# A minibinder interface on a Halothiobacillus DUF2173 protein

A phenylalanine on one of the target's helices, ringed by side chains from the binder's helix and sheet, is the most distinctive residue of the site. The target is a DUF2173 domain-containing protein from Halothiobacillus, and the binder has 79 residues. All structures and outcomes here are computational predictions, which real binding may not follow.

Target sequence: MIKQLKNIEGVLAVVVFSEGLNPEPMAVHGDMPIEEAKRLSRFANDYMRMLQGMVDQFAHFAPSTRWNPVDGWAVHGPMFSAYGWGNLACVVDNRKVNHNFIQEVRDAFVNM

Starting binder: SYSYYIEVLNFRRDNKVSDEEFEEVLEAAKIIAELNGADIEYEELEDGSSLIIIYFDYELVIYRDKNGNLKLYIFVYDN

Computed backbone of the complex, before any changes:
């Protein structure tokens, strides 16, 4: 799976982090300093918690809709984006992504 | 404009909702907005898609595309 993500055009780095309350980088593939990988792991954890909280609130008031647990997330900045699923995240250069990028990421995560 | 935005990704199944299910989502959004004292906006677009926007300190957007799939975004407008 990491090789599949690394081979997608525009992906700068892939980070594998530990599970739990205080995730830590376990592996970094690509050009990313360890201190940035530490920030990404905490960022991914905080966003997962925030998104799950919102989904839970809507599931309470709209129970007929299937509000699945958050599968993955993306954070989109002006220059870079981060994509995450489970204990993996990748950082991408927005200028280098192509029209197939989202499908390629989906394919990589679905094959987990 | 926004500084960044967050997207929920559903990789393993579509999140298609019927019109009836979406009406329930809209009612839920109204309740959540009221509980938080937030303004809410609903808009139906020409292509048949719909937007629900709740105005917290950030914008929570629920988008139903023309095929009925729900998507959730958070737009952040600070700094």
């Amino acid at each position: 799976m990491i090789k599949q993500l690394k081979n997608i055009e525009g992906v700068l780095a892939v980070v594998v982090f530990s599970e739990g309350l205080n995730p830590e980088p376990m592996a970094v593939h690509g050009d990313m300093p360890i201190e940035e990988a530490k920030r990404l792991s905490r960022f991914a954890n905080d966003y997962m918690r925030m998104l799950q909280g919102m989904v839970d609130q809507f599931a309470h008031f709209a129970p007929s809709t299937r509000w699945n647990p958050v599968d993955g997330w993306a954070v989109h900045g002006p220059m870079f984006s981060a994509y995450g699923w489970g204990n993996l995240a990748c950082v991408v250069d927005n200028r280098k992504v192509n029209h197939n990028f989202i499908q390629e990421v989906r394919d990589a995560f679905v094959n987990m | 404009s926004y500084s960044y935005y967050i997207e929920v990704l559903n990789f393993r199944r579509d999140n298609k909702v019927s019109d009836e299910e979406f009406e329930e989502v809209l009612e839920a959004a109204k309740i959540i907005a009221e509980l938080n004292g937030a303004d809410i906006e609903y808009e139906e677009l020409e292509d048949g898609s719909s937007l629900i926007i709740i105005y917290f300190d950030y914008e929570l957007v629920i988008y139903r595309d023309k095929n009925g799939n729900l998507k959730l975004y958070i737009f952040v407008y600070d700094n």

The phenylalanine is the target's Phe58. Nearby, the binder's first strand pairs with the target strand running from Asp71 to His76, and the following loop reaches toward Arg106. Edits are always in the binder, while three-letter names denote target residues unless marked otherwise. Each variant is compared with the parent, the best design up to that point.

## The first strand and the loop beyond it

The combination Y4E, N10S and R13Q ranks lower than the starting design. The binder's Tyr4, in the first strand, lies against Tyr47 and hydrogen-bonds to it, whereas glutamate touches Val75 instead. In the loop, serine gains hydrogen bonds to Asp71 and Arg106, but glutamine loses the bond to Asn68. The lost aromatic pairing may contribute.

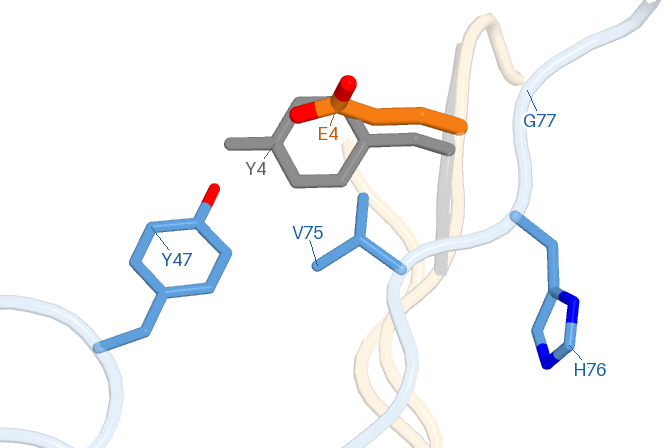
Y4E near Tyr47, Val75 and His76, with the old side chain gray, the new one orange and target residues blue. Here and below, any dashes link polar atoms that lie close in one sampled model; the text follows the consensus of the predictions, so the two can differ.

F11L with I62V is predicted to strengthen binding, and both edits are carried forward. Leucine keeps the loop's hold on Trp85, Val105, Arg106 and Phe109 and adds side-chain contact with Asp71. Its neighbors gain backbone hydrogen bonds to Arg106 and Asp71, so a smaller hydrophobic group may let the loop settle closer. Valine, in the fifth strand, still meets Phe58.

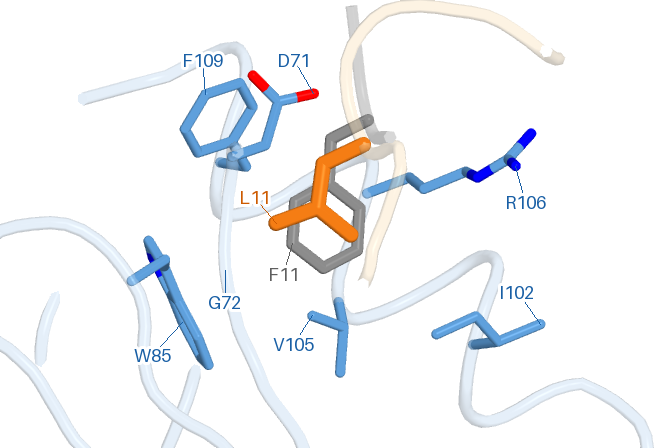
F11L among Asp71, Trp85, Val105, Arg106 and Phe109.

The calculation favors N15I with I74V, which becomes the parent. Asparagine in the second strand only grazes Arg66 and Trp67, whereas isoleucine rests against Trp67, a plausible gain for a nonpolar side chain beside an indole ring. Valine in the sixth strand preserves the contact with Met50.

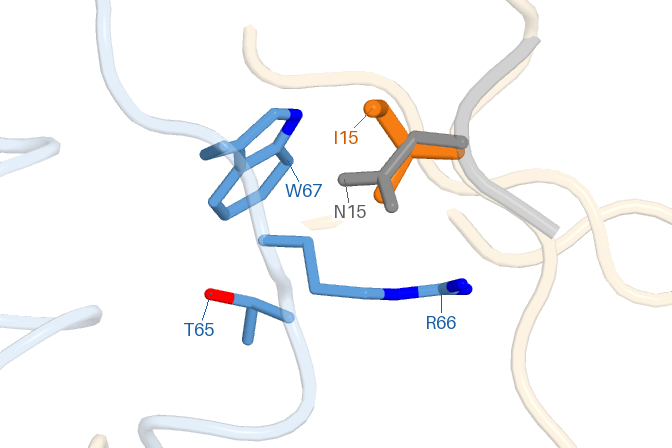
N15I beside Thr65, Arg66 and Trp67.

A variant carrying D14P and E59F is expected to be a weaker binder. The binder's Asp14, in the loop, forms a salt bridge with Arg106 that proline cannot make, and the backbone bond from position 10 to that arginine gives way to one from position 11. Position 59 makes no lasting target contact either way.

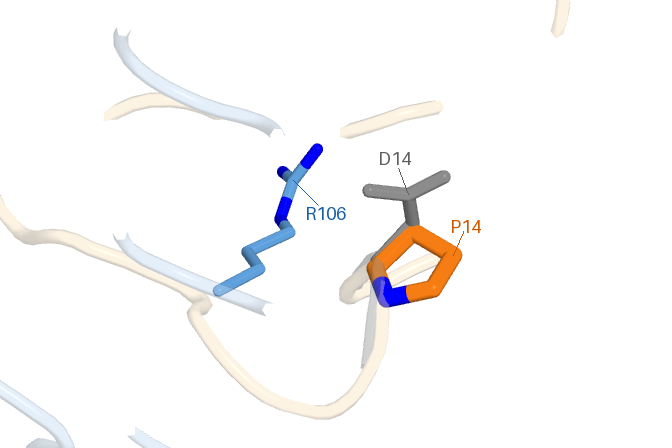
D14P and the target's Arg106.

R12Y with D14Q also ranks lower. The binder's Arg12 makes a salt bridge and a backbone hydrogen bond with Asp71 and touches Phe109; tyrosine trades these for contact with Val110. Glutamine gives up the bridge to Arg106. Removing both of the loop's charge pairs probably loosens it, and the binder's Leu11 does slip from Val105 and Phe109.

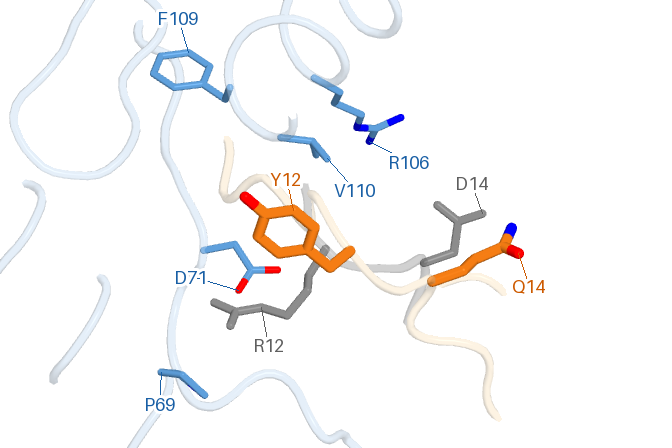
R12Y and D14Q near Asp71, Arg106, Phe109 and Val110.

## The binder's helix and the loop before it

E21Q with E41D leaves the ranking essentially unchanged, and the parent stays. In the binder's helix, glutamine replaces simple contact with Ser64 by a hydrogen bond to its backbone, while position 41 remains away from the target. An exposed hydrogen bond may gain little, since water competes for it.

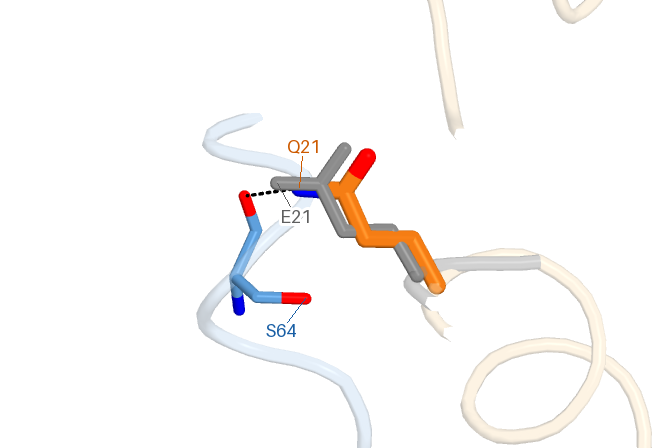
E21Q beside Ser64.

Together, D14P, L35Q and E46P are predicted to weaken binding. The bridge to Arg106 disappears, and the helix position that covers Phe61 with leucine hardly reaches it with glutamine, a polar group less suited to an aromatic face. Position 46 has no stable target contact, though proline could affect the fold.

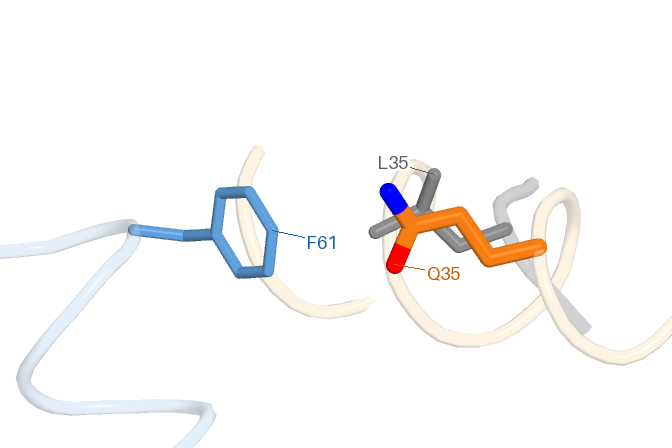
L35Q beside Phe61.

L11I, D14E and E24D are strongly disfavored by the calculation. Isoleucine retains Asp71 and Arg106 but loses Trp85, Val105 and Phe109, perhaps because branching next to the backbone fits this pocket poorly. Glutamate at 14 keeps the charge but not the salt bridge. In the helix, the shorter aspartate loses the hydrogen bond to Ser64 and scarcely reaches Ala62.

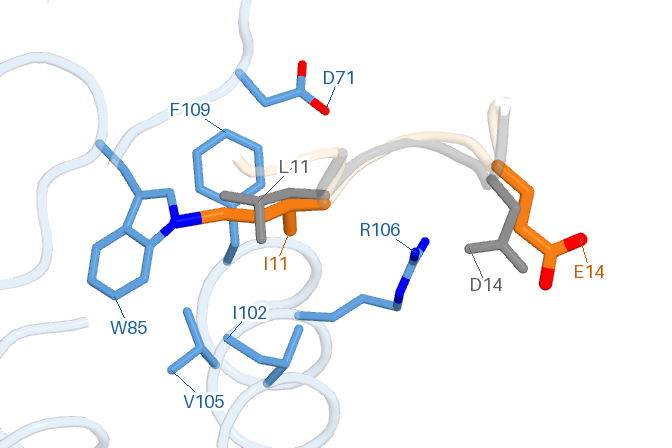
L11I and D14E near Asp71, Trp85, Val105, Arg106 and Phe109.

## The paired strand and its flanking pockets

The variant with V8A, D14P and E21K ranks below the parent. Alanine still touches Leu51, and the adjacent binder Leu9 gains a backbone bond to Asp71. Proline forfeits the salt bridge. Lysine keeps contact with Ser64 but puts positive charge in the region of Arg66, which may be unfavorable.

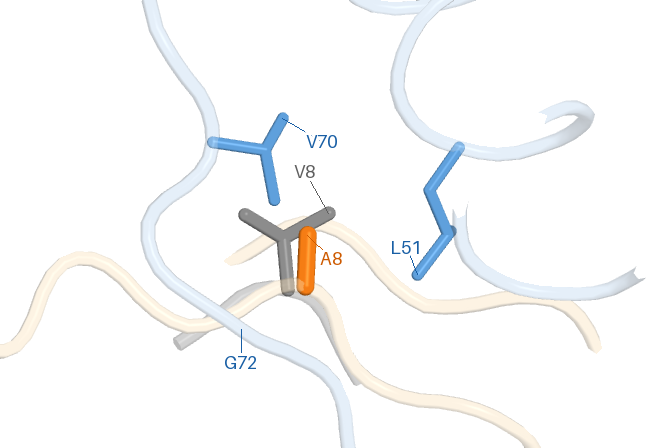
V8A among Leu51, Val70 and Gly72.

L11E, I15V and E24D are expected to make a much weaker binder. Glutamate keeps only the backbone bond to Asp71, and a carboxylate probably suits neither the hydrophobic pocket nor that neighboring acid. Valine at 15 touches Thr65 and Arg66 as well as Trp67, while aspartate at 24 again loses the bond to Ser64.

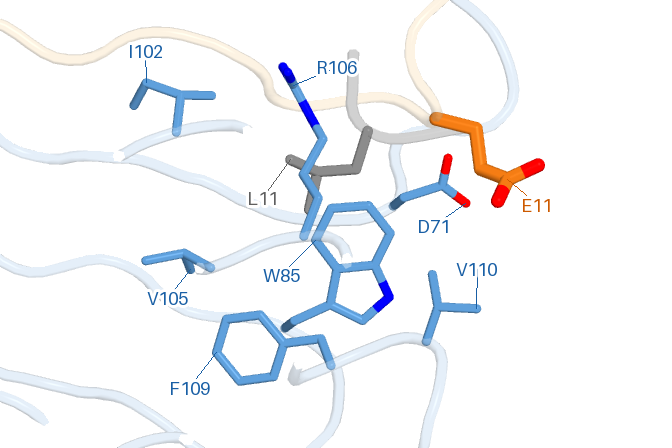
L11E near Asp71, Trp85, Val105, Arg106 and Phe109.

With Y5L, V8H and R12Q, the design ranks far lower. Leucine preserves both the backbone pairing and the side-chain contact with His76. Histidine leaves Leu51 for Val70 and may be too large and polar for this spot. Glutamine loses the salt bridge to Asp71 and the contact with Phe109.

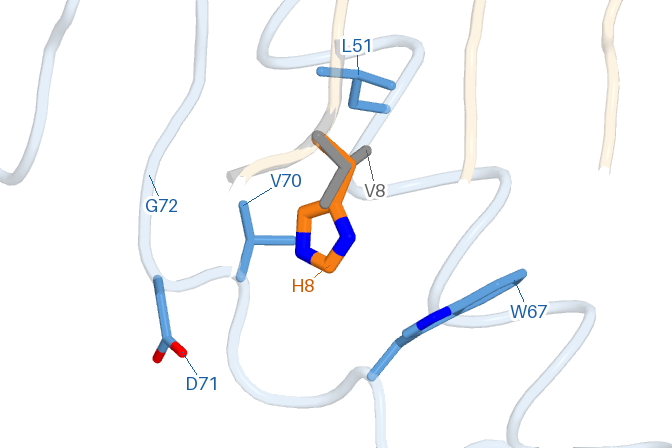
V8H among Leu51, Trp67, Val70 and Gly72.

V8A with D14P ranks about level with the parent, which is retained. Alanine keeps Leu51, and the extra backbone bond to Asp71 reappears, possibly offsetting the lost bridge to Arg106. The earlier, lower-ranked variant with these edits differs only by E21K, which points to the lysine as a liability in that combination.

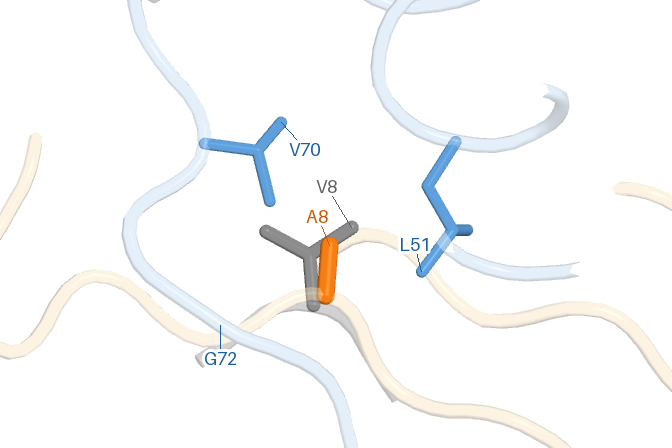
V8A with Leu51, Val70 and Gly72.

## The aromatic patch, the strand and the loop

D14I, A28F and L72F are predicted to weaken binding greatly. Phenylalanine at helix position 28 adds Gln57 to alanine's contacts with Phe58 and Phe61, and the ring at 72, in the sixth strand, adds Val55 and Phe58 to Trp67. However, the binder's Ile31 and Ile32 lose Phe61 and Phe58, respectively, suggesting that the added bulk displaces the helix. Isoleucine at 14 also removes the salt bridge.

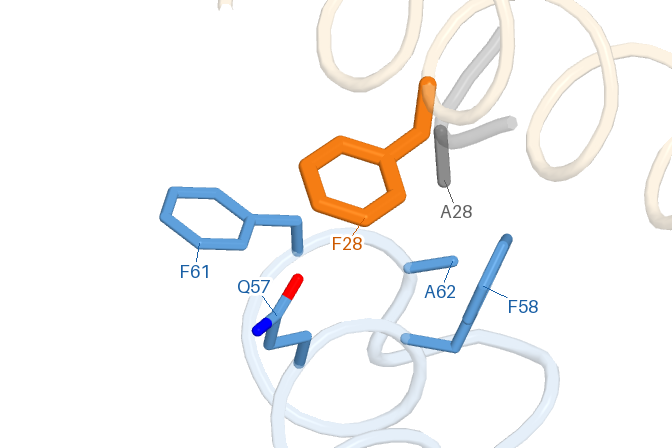
A28F against Gln57, Phe58, Phe61 and Ala62.

The calculation strongly disfavors L11E with E24R. Glutamate again abandons the hydrophobic pocket, and the binder's Arg12 loses its backbone bond to Asp71. Arginine at 24 makes no bond to Ser64 and only brushes Ala62. Both variants with L11E also alter position 24, so the two costs cannot be separated.

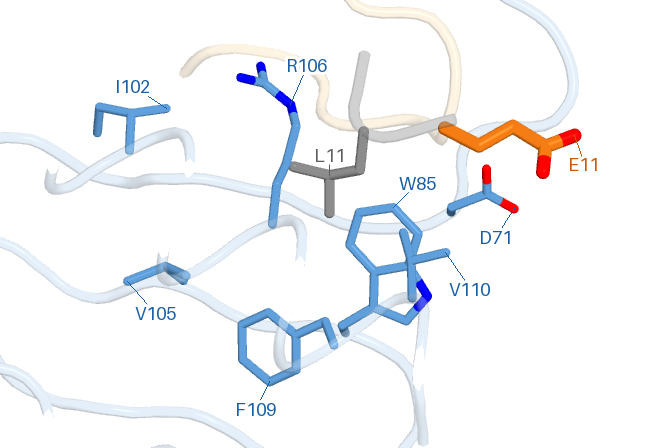
L11E beside Asp71, Trp85, Val105 and Phe109.

V8A, E21Q and I40V rank higher and are all carried forward. Alanine now touches Val70 as well as Leu51, and the binder's Leu9 bonds to the Asp71 backbone. Glutamine bonds to the Ser64 backbone, while position 40 stays clear of the target. Since E21Q appeared earlier in a neutral variant, closer strand pairing around alanine is a plausible, though unisolated, cause.

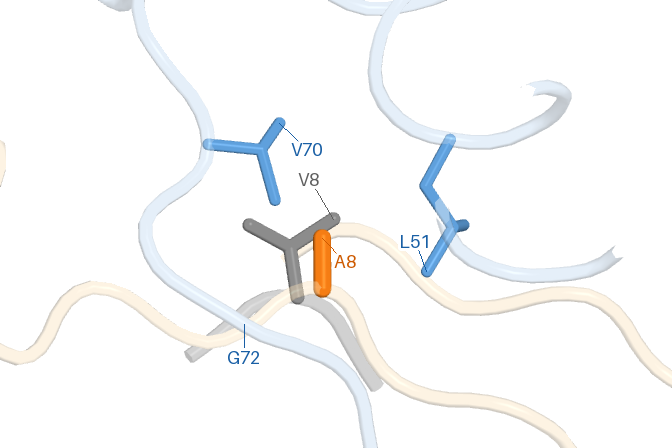
V8A between Leu51, Val70 and Gly72.

Against this new parent, D14P with Q21E is expected to bind more weakly. Glutamate exchanges the bond to Ser64 for a salt bridge with Arg66, but proline loses the one with Arg106, which now lies close to the binder's like-charged Lys71. The binder's Leu11 also loses Val105. The new charge pair apparently does not make up for the disturbed loop.

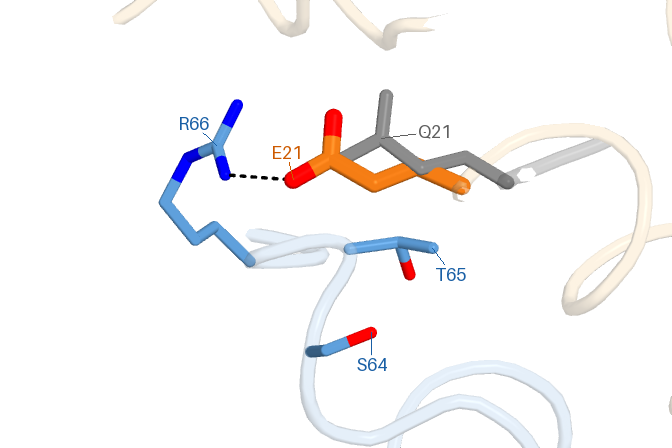
Q21E near Ser64, Thr65 and Arg66.

A8P, A28H and L35Y rank far below the parent. Proline adds contact with Val55, but its constrained backbone generally suits a strand poorly. Histidine bonds to the Phe61 backbone while losing Phe58, and tyrosine loses leucine's contact with Phe61. The helix seems to cover the aromatic patch less well.

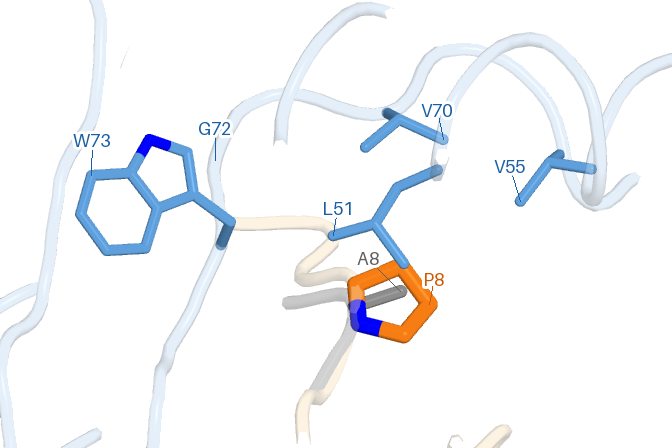
A8P among Leu51, Val55, Val70 and Trp73.

A large loss in binding is predicted for A8V, L11F and D14P. Valine keeps Leu51 and Val70, and phenylalanine still fills the pocket, losing only side-chain contact with Asp71. The salt bridge at 14 and the backbone bond from position 10 to Arg106 both disappear. These changes only partly explain so large a drop, although the result agrees with the earlier gains from variants containing V8A and F11L.

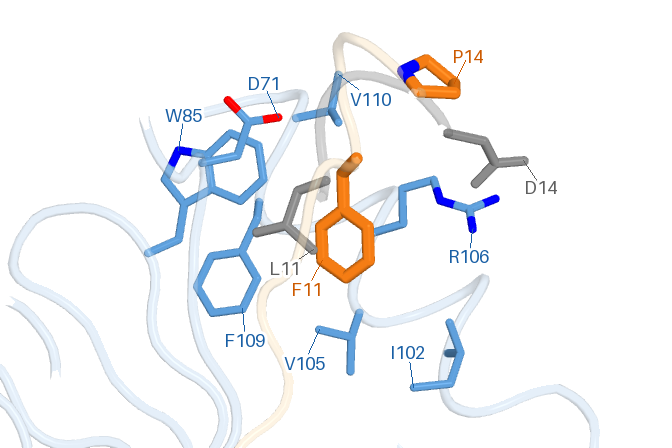
L11F and D14P near Asp71, Trp85, Val105, Arg106 and Phe109.

## The resulting interface

The best design carries V8A, F11L, N15I, E21Q, I40V, I62V and I74V. It ranks far above the start, and its interface is predicted with confidence.

Final binder: SYSYYIEALNLRRDIKVSDEQFEEVLEAAKIIAELNGADVEYEELEDGSSLIIIYFDYELVVYRDKNGNLKLYVFVYDN

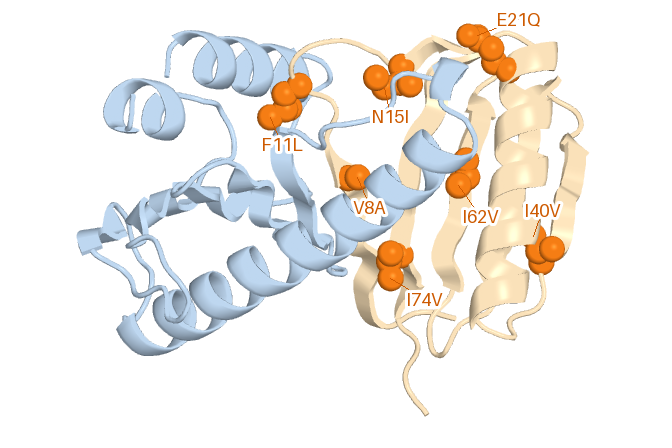
The final complex, with the target pale blue, the binder pale orange and side chains that differ from the start as orange spheres.

Because the edits came in groups, most preferences are inferences. The predictions favor a first strand that pairs with Asp71 through His76, with tyrosine at binder position 4 against Tyr47 and a small alanine at 8 beside Leu51 and Val70. In the loop, they favor leucine at 11 in the pocket of Trp85, Val105 and Phe109, arginine at 12 opposite Asp71, and aspartate at 14 opposite Arg106, although one variant loses that last bridge without net cost.

Around Phe58, Phe61 and Trp67, the favored side chains are aliphatic: alanine at 28, isoleucine at 15, 31 and 32, valine at 62, and leucine at 35, 60 and 72. Glutamine at 21 and glutamate at 24 supply hydrogen bonds to Ser64. The calculations argue against an acid or isoleucine at 11, histidine or proline at 8, lysine at 21, shortening or reversing the charge at 24, polar groups at 35, and rings at 28 or 72, even where a ring adds contacts of its own.